# Designing a minibinder against an Enterobacteriaceae helix-turn-helix protein

The target is a helix-turn-helix domain-containing protein from Enterobacteriaceae.

Target sequence: MMEKISYVKDLISWIDENLDERLTLDTITIKSGYSKWYLQLVFKQVQGVSLGSYVRTRRLTEAARELQSGDHSILDIALKYHFDCQQSFTRAFKREFAMTPGTFRKTAKVWSRASAQFPIVHSALSCHPAATQ

Starting binder: QNFKKILTVYQQHLLEAFRLYLEVFLQILENGLMDTKEVKKFIEKYVKRIAKHFPEEIRKFLLSFAEKFATQAKDKEEAEKIIKEFLEELEKQ

Co-folded model of the target and the binder:
């Protein structure tokens, strides 16, 4: 058990340093040296959550920090964390944080310090996803 | 400190995400961007979703915040006070 706990902690450190990389089960398995099945079993046993859910939650949290502190577009952040498109990212983010990424950025920046932002809260926040062209 | 000793790394990250969540909702309340009743529903739903991932002691701590918020946050100012007090309590842990 202690060996499993130490191993999972090391794996988490590597995952957390590589959230913007394409994290496939194959990539993580190579790092671990265990089978895909055993890795997922041990990770859930130690952390109480599936590996996939861990990665998704961490990516959404880091995306929230980038929305708060940075200037990258919402599309760029979505692609950085390997969401298929901005719409998919917006759905996942809203499920996690109960607001769109645009609203989150505007609200969070008002809290930290005033900056030039769209007044998104007054316009219908049912804004369209970025048009594909 | 006590929480770090009994929480997994995932659980520690869940608390950090919750801190971010509450800080944003505090701004929503302070700026009148959402009705207090809606804020209460979002916070209650969020807490119930994450609480199941924590040991009983931490789960009770989180659920007691949600109950206090639901029953005592009668207006914007009380809601803000309850959130601020909880954020301070989290920092002590």

All structures and effects described here are computational predictions of the binding interface, not measurements.

## Design 1: A17V+Y21K+Q27S+N31D

How does the starting binder fare with A17V+Y21K+Q27S+N31D in its first helix?

Result: The set is predicted to be strongly deleterious, so the starting binder remains the current lead. Binder Y21 originally rests against target F97, and Q27 against target W111, while A17 and N31 only graze the target. The variant cannot be placed reliably. Putting a charged lysine beside F97 is a plausible cause, but no replacement is isolated.

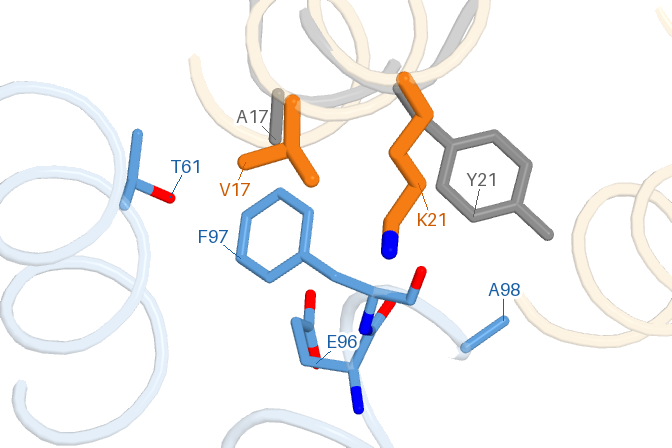
Binder Y21K and A17V near target T61, E96, F97 and A98, with old side chains gray, new ones orange and target residues blue. Dashes in these pictures mark polar contacts in a single prediction; only those that persist from model to model count as bonds in the text.

## Design 2: L20I+Y21N

What follows from L20I+Y21N at neighboring positions of helix 1?

Result: The pair is predicted to destabilize the complex greatly and is dropped. Binder L20 lightly touches target T61, R65 and Q68, but the variant has no dependable binding arrangement. Removing the ring that meets target F97 may again matter, as may isoleucine's branching close to the helix backbone.

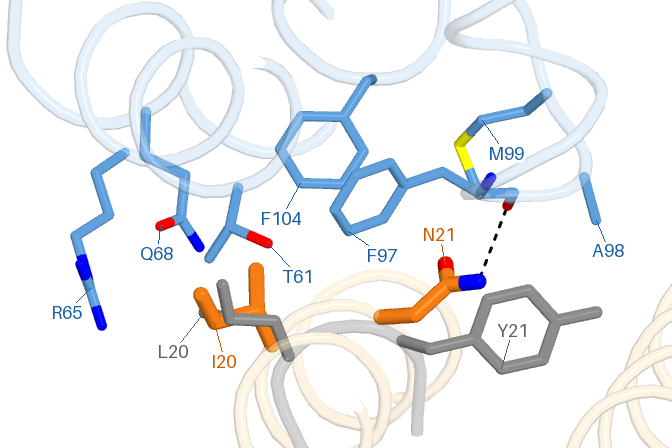
Binder L20I and Y21N among target T61, R65, Q68, F97 and F104.

## Design 3: V9P+H13F+V24Y

What does V9P+H13F+V24Y do along helix 1?

Result: This design is predicted to bind worse, and the current lead stands. Binder P9 has less contact with target I12 than valine does. F13 lies against target T57, R58 and T61 but cannot make histidine's hydrogen bonds to D16 and R58. Although the larger Y24 reaches target A108 and hydrogen-bonds to the F104 backbone, the binder repositions and its E16 loses a salt bridge to target R65. Lost polar contacts may outweigh the added packing.

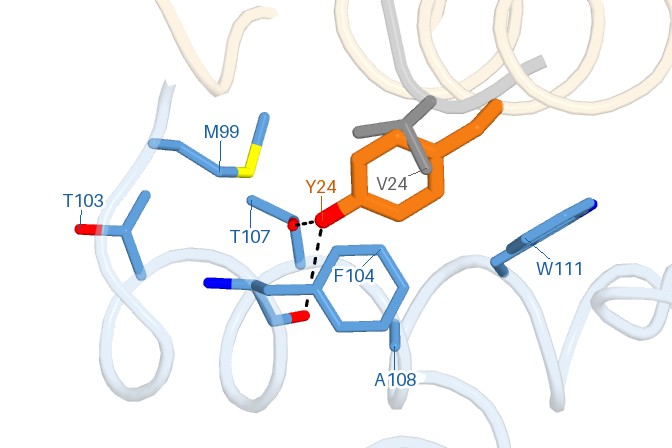
Binder V24Y beside target M99, F104, T107 and A108.

## Design 4: V9E+M34F

What is the effect of V9E+M34F, in helix 1 and the following loop?

Result: The pair is predicted to stabilize the complex and becomes the current lead. Binder V9 simply leans on target I12. Glutamate keeps that contact while adding a salt bridge to target K9 and hydrogen bonds to target Q47. Position 34 has no lasting target contact before or after, so V9E is the likelier contributor, although it is not tested alone.

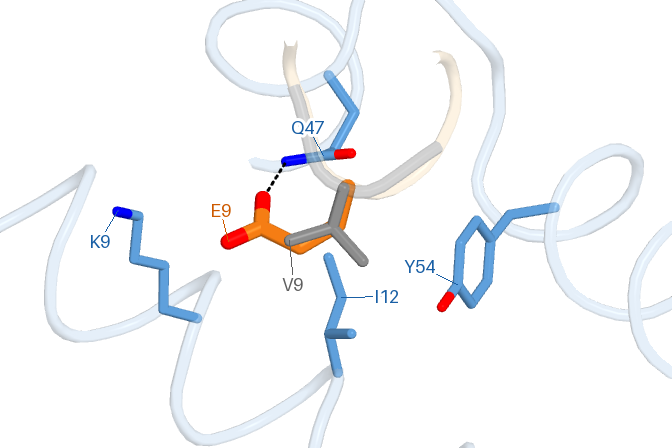
Binder V9E near target K9, I12, Q47 and Y54.

## Design 5: E23N+T36V+F42M

How does the current lead respond to E23N+T36V+F42M?

Result: It is predicted to bind better, and all three replacements are carried forward. In helix 2, binder F42 only brushes target A98, whereas the flexible M42 settles against target M99. Positions 23 and 36 stay clear of the target. Elsewhere, binder Y21 gains a hydrogen bond to the target F97 backbone and F34 meets target T103, while F25 loses M99. The benefit may come from this wider adjustment.

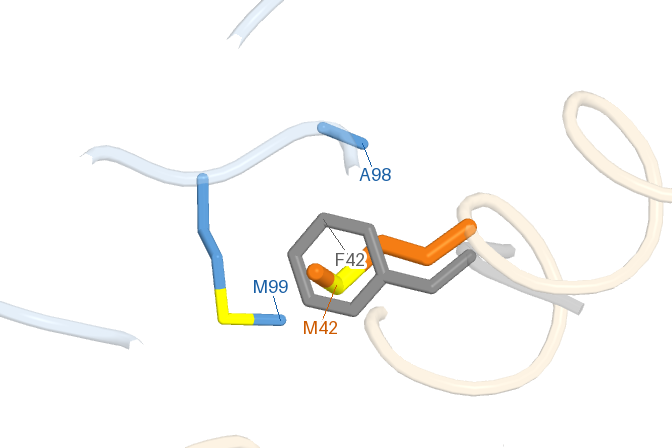
Binder F42M beside target A98 and M99.

## Design 6: E9K+Y21Q

What happens with E9K+Y21Q in helix 1?

Result: Binding is predicted to be far worse, so neither replacement is kept. The binder's new lysine retains contact with target I12 and the backbone hydrogen bond to Q47, but the salt bridge to target K9 is gone, and like charges may now repel. Binder H13 also loses its hydrogen bond to target R58. Q21 preserves tyrosine's contacts with target F97, though with less nonpolar surface.

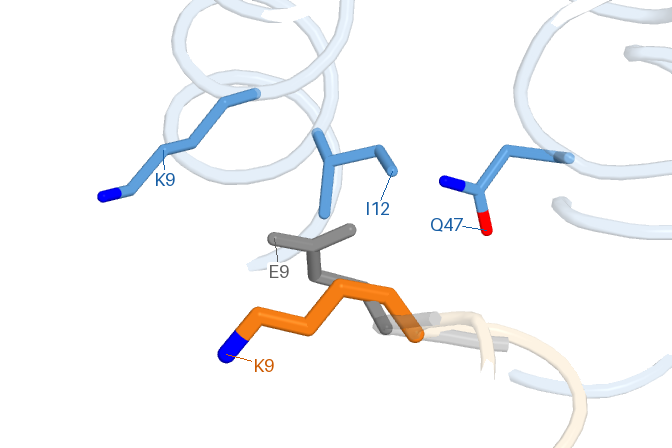
Binder E9K near target K9, I12 and Q47.

## Design 7: H13D+V24L

How does H13D+V24L affect the complex?

Result: It is predicted to be highly destabilizing and is discarded. In the current lead, binder H13 hydrogen-bonds to target R58 and lies against R58 and T61, while V24 meets target F104. No trustworthy placement emerges for the variant. Aspartate might seem suited to arginine, but it lacks histidine's ring and brings negative charge near target D16. The bulkier leucine could also contribute.

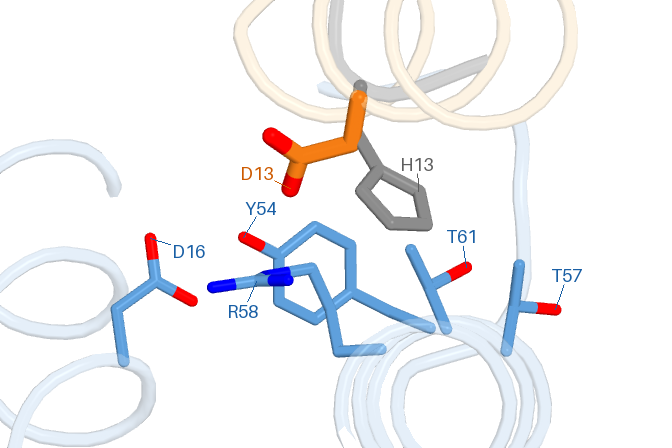
Binder H13D among target D16, Y54, T57, R58 and T61.

## Design 8: H13I+L14M

What comes of H13I+L14M, side by side in helix 1?

Result: The pair is predicted to be deleterious, leaving the current lead unchanged. Binder I13 contacts target Y54 and R58 but cannot form histidine's hydrogen bond, and M14 loses leucine's light touch on target T57. The salt bridge from binder R49 to target E96 also disappears. With the phenylalanine and aspartate variants, this suggests that position 13 suits a ring that can hydrogen-bond.

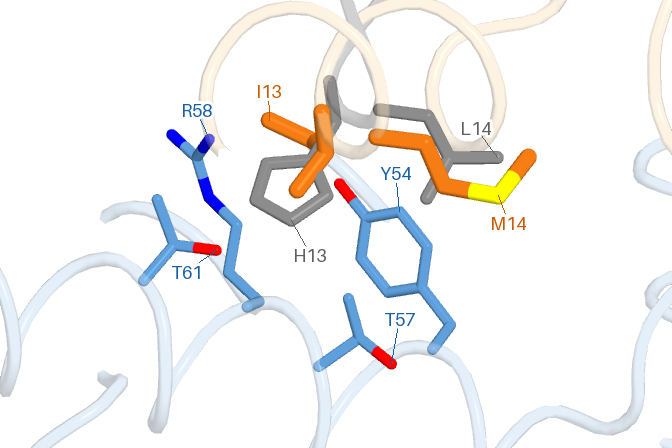
Binder H13I and L14M near target Y54, T57, R58 and T61.

## Design 9: T8Y+R49K

How does the binder fare with T8Y+R49K, just before helix 1 and within helix 2?

Result: It is predicted to bind much worse, and the pair is set aside. Binder Y8 touches target Q47 as threonine does. K49 keeps arginine's salt bridge and backbone hydrogen bond to target E96, though it no longer nestles against that residue. Binder E9 loses packing with target K9, and F34 with target T103. These modest changes do not fully explain so large an effect.

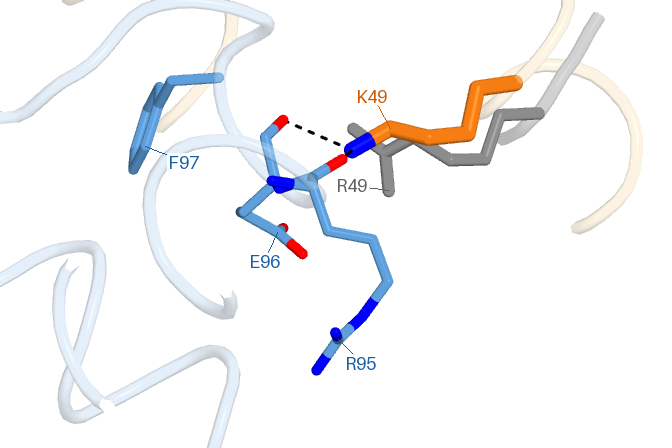
Binder R49K beside target R95, E96 and F97.

## Design 10: L14M+L20I+L33V+R49H

What is the outcome of L14M+L20I+L33V+R49H?

Result: The combination is predicted to destabilize the complex and is not adopted. Binder I20 meets target R65 in place of A64 and Q68, the shorter loop residue V33 only skims target T107, and M14 leaves target T57. Binder H49, shorter than arginine and usually uncharged, loses both the salt bridge and the hydrogen bond to target E96. Any of these changes could contribute.

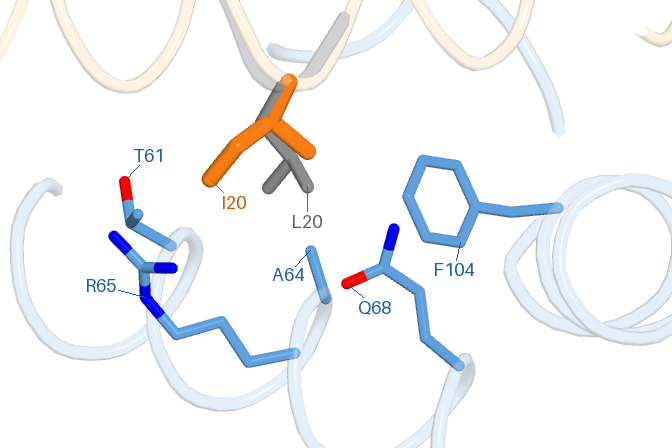
Binder L20I among target T61, A64, R65, Q68 and F104.

## Design 11: T8M+Y10M

What does T8M+Y10M do at the start of helix 1?

Result: The pair is predicted to be severely deleterious, so the current lead stays. Binder Y10 lies against target V49, Y54 and T57, with a backbone hydrogen bond to Q47. M10 gives these up and touches target V8, while M8 leaves Q47. The binder moves, and its E9 loses packing with target K9 and I12. The broad tyrosine ring probably helps anchor this end of the helix.

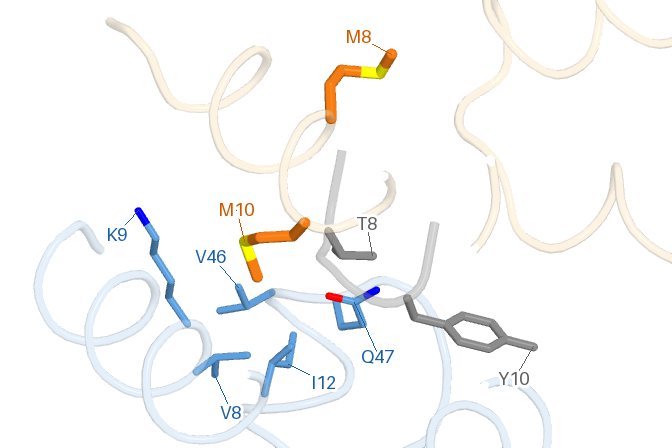
Binder Y10M and T8M near target V8, K9, I12, V46 and Q47.

## Design 12: Y21F+Q27N+D35T+K45A

How does Y21F+Q27N+D35T+K45A change the complex?

Result: The set is predicted to be beneficial, and this design becomes the current lead. Binder Y21 touches target F97 and hydrogen-bonds to its backbone. F21 gives up that bond but sits among target A64, F93, F97, M99 and F104, and binder F25 regains M99. N27 and A45 make only glancing contacts, and T35 no steady ones. Removing the hydroxyl plausibly lets the ring enter a hydrophobic pocket, though the other replacements may share the credit.

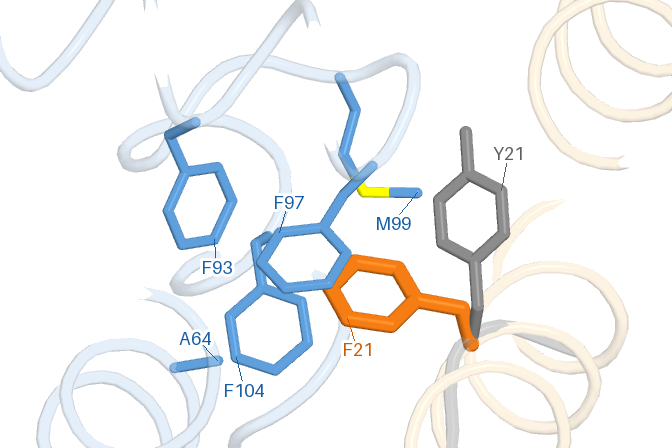
Binder Y21F among target A64, F93, F97, M99 and F104.

## Design 13: A17G+Y46H+L63E+E88K

What follows from A17G+Y46H+L63E+E88K, one replacement in each helix?

Result: This design is predicted to bind far worse and is dropped. Binder G17 loses alanine's faint contacts with target T61 and F97, and F21 loses target A64. H46 still meets target F97, as tyrosine does, and positions 63 and 88 remain off the interface. The contacts explain little, but glycine may loosen helix 1, and a charge at position 63 may disturb the binder's fold.

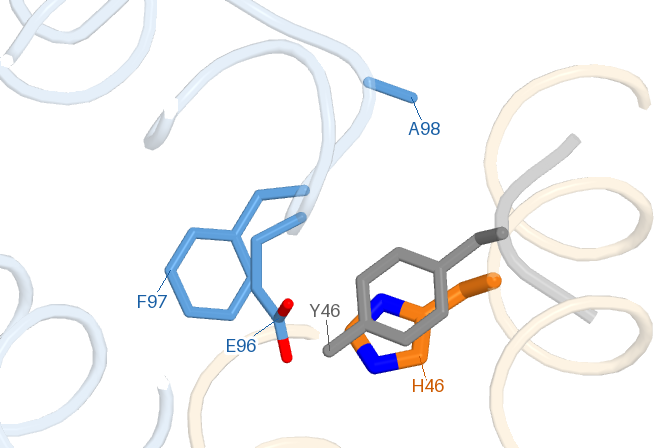
Binder Y46H beside target E96, F97 and A98.

## Design 14: R19K+N23G

What effect does R19K+N23G have in the middle of helix 1?

Result: The pair is predicted to be about neutral, and the current lead is retained. Neither original binder residue has a lasting target contact. K19 stays clear, and G23 only grazes target W111, consistent with these side chains contributing little to the interface.

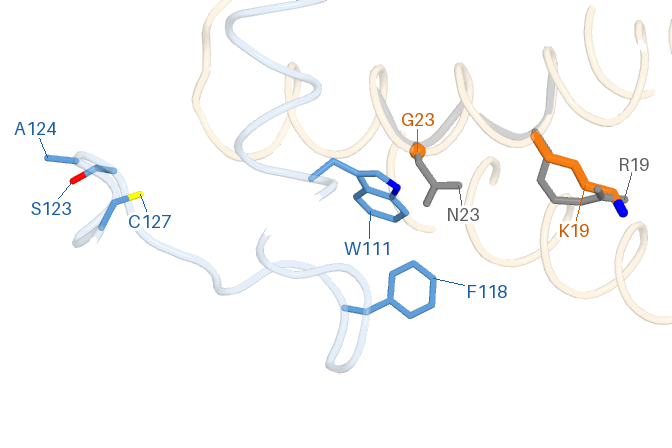
Binder N23G and R19K with target W111, F118, S123, A124 and C127.

## Design 15: E9I+M42R+R49Y+E88I

How does the current lead respond to E9I+M42R+R49Y+E88I?

Result: Binding is predicted to be worse, so the set is not kept. Binder I9 retains target I12 and the backbone hydrogen bond to Q47, but not the salt bridge to target K9. Y49 contacts target R95 and hydrogen-bonds to E96, yet lacks arginine's salt bridge. R42 is peripheral and I88 off the interface, making the lost charge pairs a reasonable explanation.

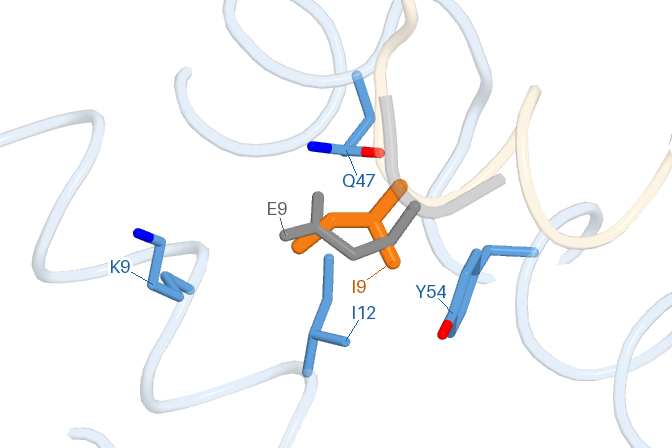
Binder E9I near target K9, I12, Q47 and Y54.

## Design 16: E44K+Y46H

What happens with E44K+Y46H in helix 2?

Result: The pair is predicted to destabilize the complex, and the current lead holds. Binder Y46 rests on target F97, whereas the smaller, more polar H46 only brushes E96 and F97. Binder F21 again loses target A64. Position 44 has no steady target contact either way, which points tentatively to Y46H.

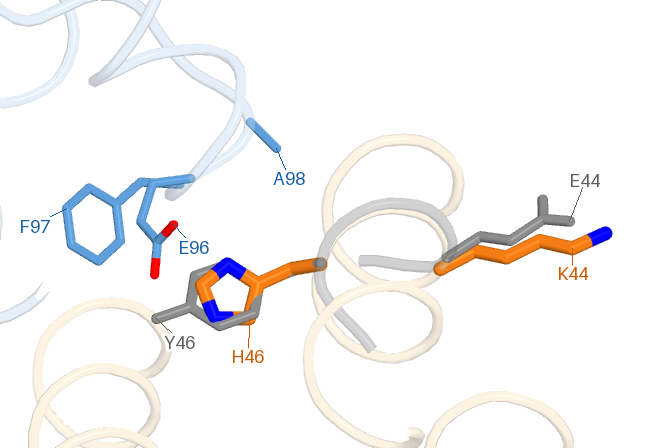
Binder Y46H and E44K with target E96, F97 and A98.

## Design 17: K37E+Y46H+K60N

What comes of K37E+Y46H+K60N, in helices 2 and 3?

Result: These replacements are predicted to be deleterious and are left behind. Positions 37 and 60 stay off the interface, and binder H46 makes only light contact with target E96 and F97. Binder H13 gains a hydrogen bond to target D16, but F21 loses target A64, F93 and F104. Every design containing Y46H reduces F21's packing, suggesting that tyrosine helps seat it.

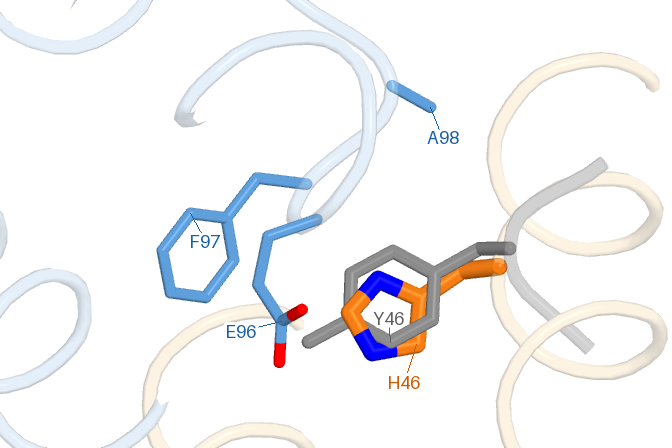
Binder Y46H near target E96, F97 and A98.

## Design 18: Y10E+L20I+K84E+E88R

How does the binder fare with Y10E+L20I+K84E+E88R, in helices 1 and 4?

Result: It is predicted to bind much worse, and the current lead is unchanged. In that lead, binder Y10 covers target V49, Y54 and T57, L20 touches target F104, and K84 and E88 lie off the interface. The variant cannot be positioned with confidence. Exchanging the tyrosine ring for a charge is a likely cause, though L20I also accompanies earlier setbacks.

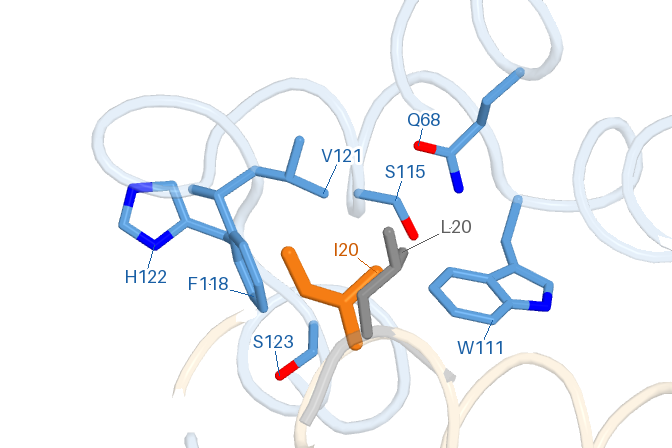
Binder L20I with target Q68, W111, S115, F118 and H122.

## The final design

Design 12 is the best overall. It is predicted to bind far better than the starting binder, with a confidently modelled interface, and carries V9E+Y21F+E23N+Q27N+M34F+D35T+T36V+F42M+K45A.

Final binder: QNFKKILTEYQQHLLEAFRLFLNVFLNILENGLFTVKEVKKMIEAYVKRIAKHFPEEIRKFLLSFAEKFATQAKDKEEAEKIIKEFLEELEKQ

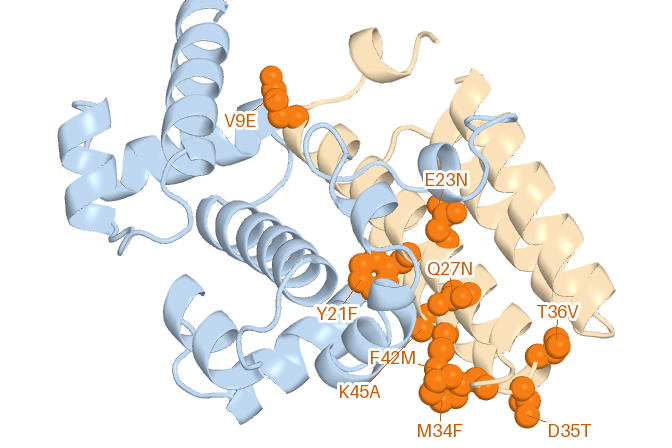
The whole final complex, with the target pale blue, the binder pale orange and side chains that differ from the start as orange spheres.

## What this target wants from a binder

At the start of helix 1, the predictions favor glutamate at binder position 9 to pair with target K9, tyrosine at 10 against target V49, Y54 and T57, and histidine at 13 to hydrogen-bond with target R58.

Farther along, they favor phenylalanine at binder position 21, in the pocket formed by target A64, F93, F97, M99 and F104. Nonpolar binder residues L20, V24, F25, I28, L33 and F34 extend this packing across target M99, T103, F104, T107 and A108. From helix 2, they favor tyrosine at 46 against target F97 and arginine at 49 to pair with target E96.

The predictions disfavor designs that remove either salt bridge, lose the ring at binder position 10, replace H13, put lysine, asparagine or glutamine at 21, enlarge V24, or introduce L20I or Y46H. Even lysine at 49 appears in a much poorer design. Because replacements always come in groups, these preferences remain inferences, best supported where different combinations agree.